The target is the ribosome-associated heat shock protein Hsp15, from Alphaproteobacteria.

Target sequence: MRLDKFLWFVRLAATRSVAQAIAQSGHVRIDGRAVDRAHAIVRIGNVLSMPLHGRVRIIRIEAIPTRRGPAPEARSCYDDLSPVDGMPPPP

Starting minibinder sequence: SIYEEIYEEARRQPSYDLVNRGLNLGWDLQDRVKEEGGPDAKERLAYLDSMEVKFLALQYELDEIMANQ

Computed backbone of the complex, before any changes:
Amino acid sequence: MRLDKFLWFVRLAATRSVAQAIAQSGHVRIDGRAVDRAHAIVRIGNVLSMPLHGRVRIIRIEAIPTRRGPAPEARSCYDDLSPVDGMPPPP
Amino acid sequence: SIYEEIYEEARRQPSYDLVNRGLNLGWDLQDRVKEEGGPDAKERLAYLDSMEVKFLALQYELDEIMANQ
């Protein structure tokens, strides 16, 4: 699935324009590899890191969504690995 | 057209399935128009963009309804 569609479908981006901007920002990493294309492909097991709302979000993809559905459905598609207060960032 | 029929049904009875069927179809059509090009590409994309705005409005209405449950 395209990175920008994924971010939109799982509600990590509030609009499609924001999802495309994040994907093209040059600040997204897929399994540690930097990407800067909205058409970058994601799959189950990928670890994404990206800046959202002034902090780094890190997620592991657990399922590929087929729609932007209700929030619980969207949240079930990924596991949140983001750093918590007082933890050092992952290397 | 099938695209417009999906919109009219989604407007009458909004659901995530119908709205997302419309969004996915519209995005596939946008991708095809961009890939094929041609003299009418700009007008075809403008139409598809207008329909995308309509489907997104329904998506956001559904999101607001669900947030209040």

All structures and outcomes here are computed rather than measured, with each effect drawn from comparing predicted interfaces.

## Position 27

True or false: a binder with glutamine in place of Trp27 would outperform the starting design. False, it is predicted to underperform.

Trp27, on the binder's second helix, rests against the target's Lys5, Trp8, Phe9 and Arg16. A small polar amide probably cannot replace that broad ring among aromatic and long side chains, though the new design has no reliable pose to inspect. The starting design remains our baseline.

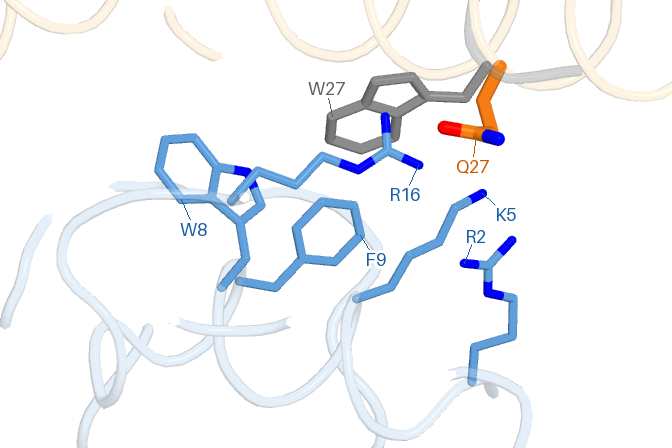
Glutamine in place of Trp27, laid onto the earlier pose, with the old side chain gray, the new one orange, and target residues Arg2, Lys5, Trp8, Phe9 and Arg16 blue. These views use one predicted model apiece and draw its polar contacts as dashes; the discussion ignores those that don't recur across predictions.

## Positions 63 and 65

In what direction, if any, would glutamate in place of both Asp63 and Ile65 move binding? Upward, in the prediction.

On the binder's third helix, Asp63 forms salt bridges with the target's Arg11 and Arg68, while Glu63 keeps only the one to Arg11. Position 65 makes no lasting contact either way. Elsewhere, binder Trp27 gains contact with target Asp4 and Gln20, binder Gln30 hydrogen-bonds to that same Gln20, and binder Leu56 leaves target Trp8. Neither swap can take the credit alone, and both enter the baseline.

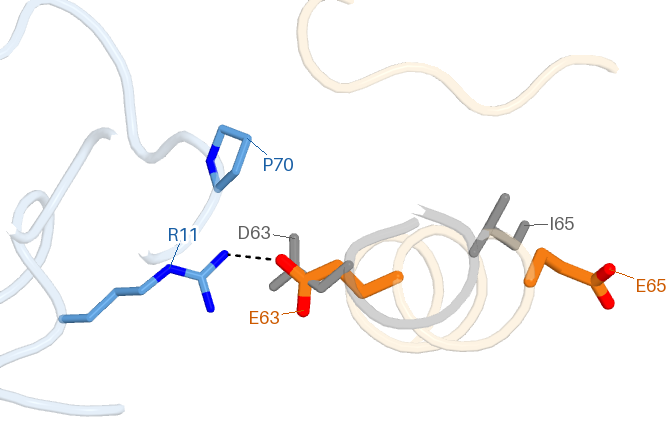
Glutamate in place of Asp63 and Ile65, with the old binder laid onto the new pose and target Arg11 and Pro70 drawn.

## Positions 17 and 20

Do alanine in place of Asp17 and tyrosine in place of Asn20 make a better or a worse binder? A far worse one is predicted.

In the baseline, Asp17 pairs with the target's Arg67, while Asn20 lies against target Arg67 and Arg68 and hydrogen-bonds to the latter's backbone. Alanine removes a charge, and tyrosine may be too bulky, but without a trustworthy pose or separate swaps we cannot divide the blame. Both are dropped.

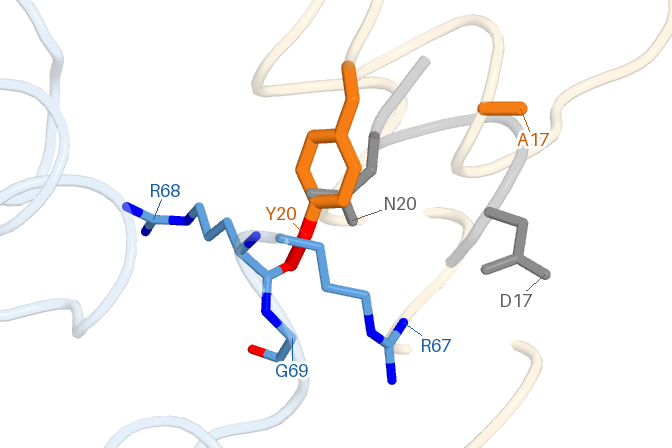
Alanine in place of Asp17 and tyrosine in place of Asn20, near target Arg67, Arg68 and Gly69.

## Position 30

Does aspartate in place of Gln30 make the binder stick better? Yes, it greatly improves predicted binding.

Gln30, on the second helix, offers only a hydrogen bond to the target's Gln20. Aspartate keeps that bond, settles against target Arg16 and forms a salt bridge with it. The binder's Lys34 also gains a hydrogen bond to Gln20. A negative charge beside the arginine is the likely benefit, and Asp30 joins the baseline.

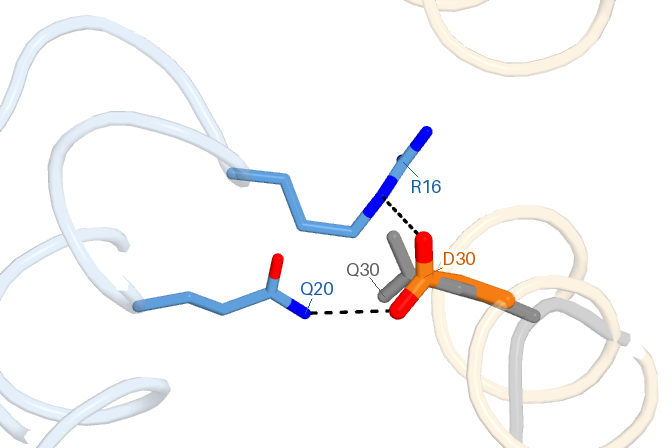
Aspartate in place of Gln30, with target Arg16 and Gln20.

## Position 16

True or false: aspartate in place of Tyr16 would beat the baseline. False, it is expected to bind less well.

The tyrosine covers Arg67, Gly69 and Pro70 in a target loop. Aspartate trades that coverage for a salt bridge to Arg67, and the binder's Asn20 stops nestling against target Arg67 and Arg68. Here a flat ring seems worth more than a charge pair, so Tyr16 stays.

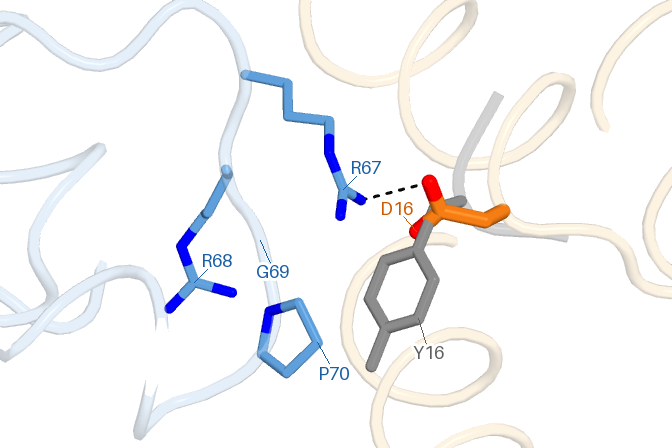
Aspartate in place of Tyr16, beside the target loop from Arg67 to Pro70.

## Position 63

Which way, if any, would glutamine in place of Glu63 move binding? Steeply downward, as modelled.

Glutamine has nearly the same shape but no charge, so the salt bridge to the target's Arg11 becomes a hydrogen bond. Further hydrogen bonds appear, from Gln63 to the backbone of target Ala71 and from binder Gln59 to Arg11. They apparently cannot make up for the missing charge, and the baseline keeps Glu63.

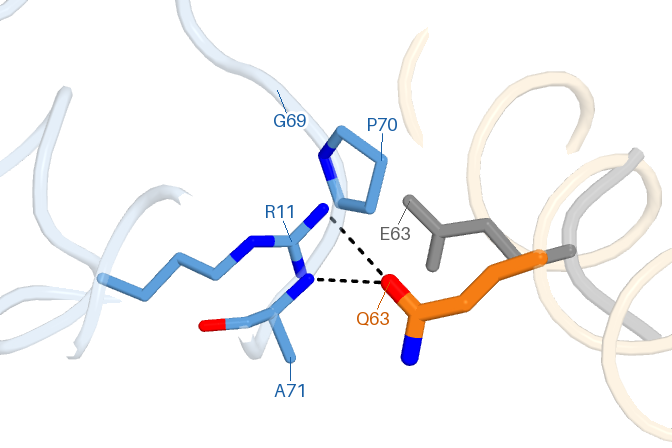
Glutamine in place of Glu63, with target Arg11, Gly69, Pro70 and Ala71.

## Position 30 again

Would you judge the binder better or worse with histidine in place of Asp30? Much worse, by prediction.

Aspartate holds the target's Arg16 by a salt bridge and its Gln20 by a hydrogen bond, whereas histidine only grazes them. Its larger, mostly neutral ring presumably suits neither the spacing nor the arginine's charge. Asp30 stays.

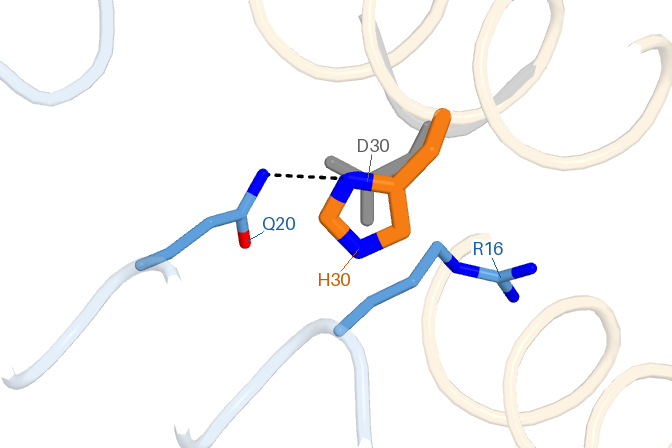
Histidine in place of Asp30, with target Arg16 and Gln20.

## Positions 16 and 27

Do glutamine in place of Tyr16 and glutamate in place of Trp27 help the binder stick? No, they make computed binding far worse.

Gln16 retains only Pro70 of the target loop. Glu27 forms a salt bridge with target Lys5 and touches Trp8, Phe9 and Arg16, but lacks tryptophan's contacts with Asp4 and Gln20. The binder's Asn20 loses its hold on the loop, while its Leu23 and Asn24 pick up target Arg68. Giving up both aromatic rings probably outweighs these gains, and neither swap is kept.

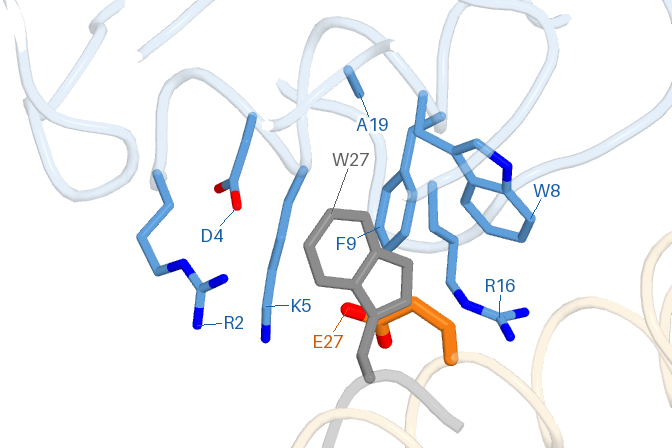
Glutamate in place of Trp27, among target residues including Asp4, Lys5, Trp8, Phe9 and Arg16.

## Position 63 again

True or false: aspartate in place of Glu63 would outdo the baseline. False, the two are predicted to roughly tie.

Either acid forms the salt bridge with target Arg11. Binder Met66 gains contact with target Pro70, while binder Leu56 loses target Arg68. Set beside the glutamine design, this suggests that charge matters more than length. It also hints that Glu65 contributed to the earlier gain, though no contact explains how and the baseline has since changed. Glu63 stays.

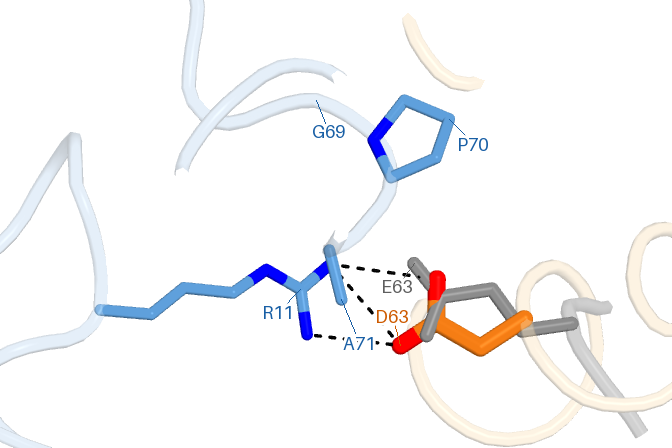
Aspartate in place of Glu63, with target Arg11, Gly69, Pro70 and Ala71.

## Back to position 30

Where would alanine in place of Asp30 send binding? Downward, according to the prediction.

Alanine still touches the target's Arg16, but can form neither the salt bridge nor the hydrogen bond to target Gln20. The backbone of binder Leu48 also loses its hydrogen bond to Arg16. The cost is milder than with histidine, perhaps because a methyl group fits more easily. The baseline is unchanged.

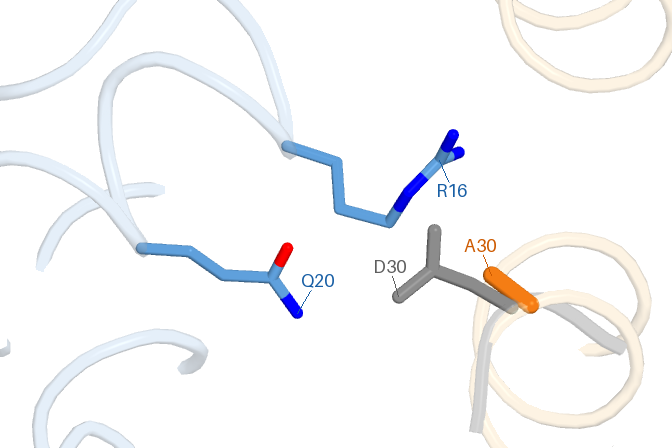
Alanine in place of Asp30, with target Arg16 and Gln20.

## Position 56

Does asparagine in place of Leu56 turn this into a better or a worse binder? A worse binder, as computed.

From the third helix, leucine leans on the target's Arg68. Asparagine hardly reaches that arginine or target Ala14, and binder Gln59 loses a hydrogen bond to Arg68. The neutral amide seems to give up nonpolar contact with little in return, so Leu56 stays.

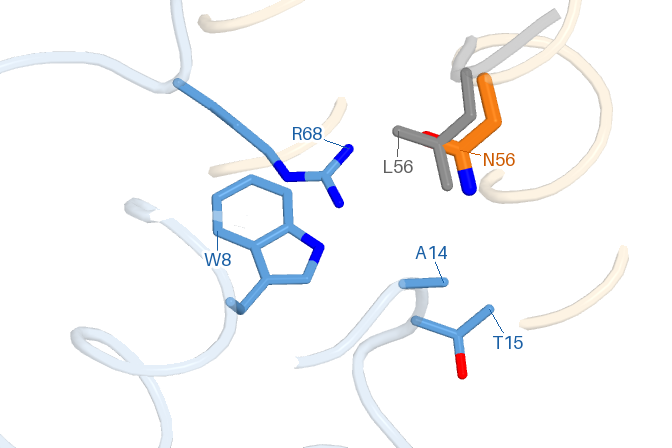
Asparagine in place of Leu56, with target Trp8, Ala14, Thr15 and Arg68.

## Positions 31 and 49

In your view, do asparagine in place of Asp31 and leucine in place of Asp49 tighten binding? No, predicted binding becomes much worse.

Asp31 forms a salt bridge with the target's Arg2, and Asp49 forms one with target Arg16 while hydrogen-bonding to Ser17 beside it. The neutral replacements merely brush those arginines. Binder Asn24 gains a hydrogen bond to target Lys5, and binder Glu52 loses contact with target Thr15. The lost charge pairs are the likely cause, in unknown shares, and both swaps are discarded.

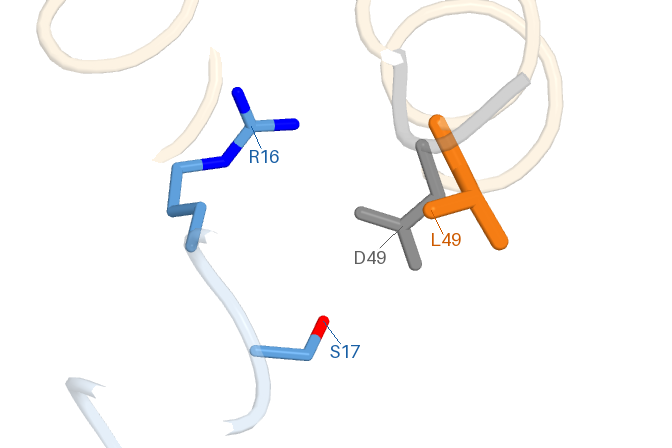
Leucine in place of Asp49, with target Arg16 and Ser17.

## Position 16 again

True or false: leucine in place of Tyr16 would outperform the baseline. False, it is predicted to fall far short.

Where tyrosine spans the target's Arg67, Gly69 and Pro70, leucine makes only glancing contact with Arg67. Being hydrophobic is apparently not enough: together with the aspartate design, this points to the ring's reach and flat face. Tyr16 remains.

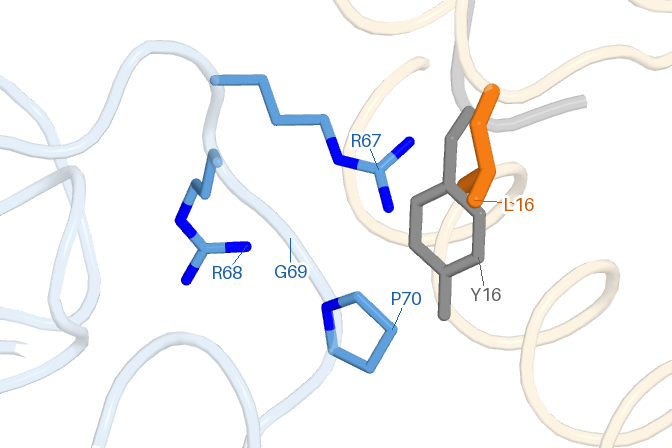
Leucine in place of Tyr16, beside the target loop from Arg67 to Pro70.

## Positions 20 and 49

In what direction would aspartate in place of Asn20 and tyrosine in place of Asp49 move binding? Sharply downward, as predicted.

Despite its charge, Asp20 scarcely meets the target's Arg67 and Arg68, and asparagine's hydrogen bond to the Arg68 backbone is gone, perhaps because aspartate cannot donate one. Tyr49 gives up the salt bridge to target Arg16 and the hydrogen bond to target Ser17. Binder Leu56 also comes away from Arg68. Either swap could be responsible, and neither goes forward.

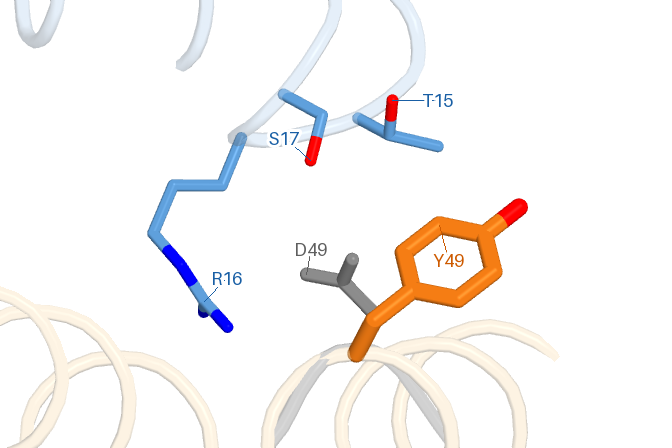
Tyrosine in place of Asp49, with target Thr15, Arg16 and Ser17.

## Position 23

Is the binder better or worse with phenylalanine in place of Leu23? It is predicted to be better.

Leucine, on the second helix, touches only the target's Trp8. Phenylalanine keeps that contact and also reaches target Arg68. Aromatic rings pair well with both tryptophan and arginine, which plausibly explains the gain. Phe23 joins the baseline.

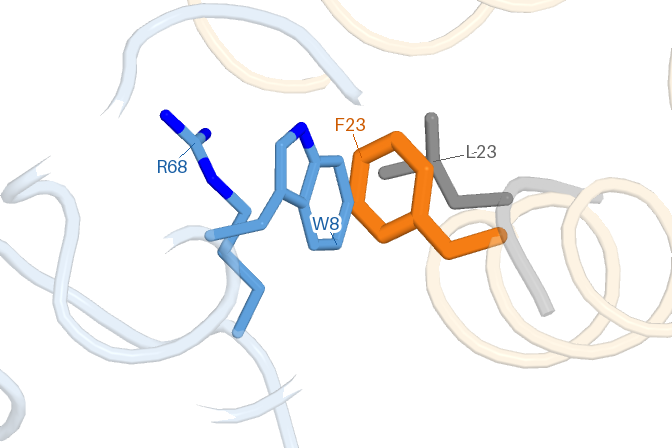
Phenylalanine in place of Leu23, with target Trp8 and Arg68.

## Position 56 again

Does aspartate in place of Leu56 make the binder stick better? No, modelled binding stays roughly where it was.

Leucine's packing against the target's Arg68 gives way to a salt bridge, and binder Gln59 loses a hydrogen bond to that arginine, just as in the asparagine design. The charge seems to repay the loss where the neutral amide cannot. The baseline keeps Leu56.

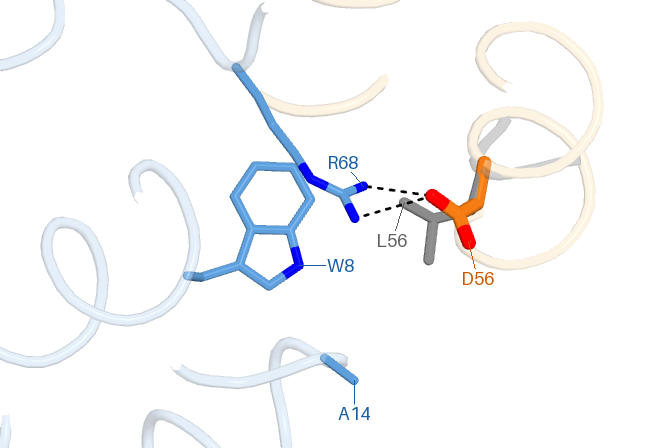
Aspartate in place of Leu56, with target Trp8, Ala14 and Arg68.

## What Hsp15 wants from a binder

The best design overall: SIYEEIYEEARRQPSYDLVNRGFNLGWDLDDRVKEEGGPDAKERLAYLDSMEVKFLALQYELEEEMANQ

It carries phenylalanine in place of Leu23, aspartate in place of Gln30, and glutamate in place of both Asp63 and Ile65. Its interface is confidently modelled, and it is predicted to bind far better than the starting design.

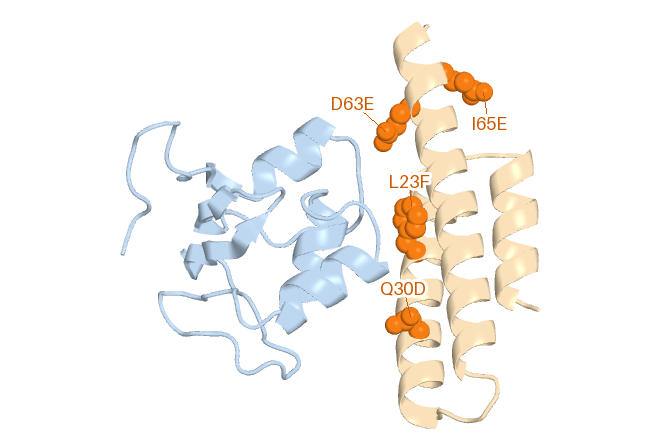
The whole final complex, with the target pale blue, the binder pale orange and the swapped side chains as orange spheres.

The predictions favor acids facing the target's arginines: aspartate at binder position 30 for Arg16, and either acid at 63 for Arg11. They also favor keeping binder Asp31 and Asp49 opposite Arg2 and Arg16, and binder Asp17 and Asn20 by the Arg67 loop, although that evidence comes only from paired swaps. The binder's Glu52 and Gln59 add polar contacts to target Arg16 and Arg68 respectively, but are never varied.

Aromatic rings are favored at three binder positions: Tyr16 across the target loop, Phe23 against target Trp8 and Arg68, and Trp27 over the patch around target Lys5 and Trp8. Position 56 accepts either leucine to lean on Arg68 or aspartate to pair with it. The predictions argue against neutralizing the interface acids, putting asparagine at 56, or trading a well-seated ring for a smaller side chain, even one that brings a new salt bridge.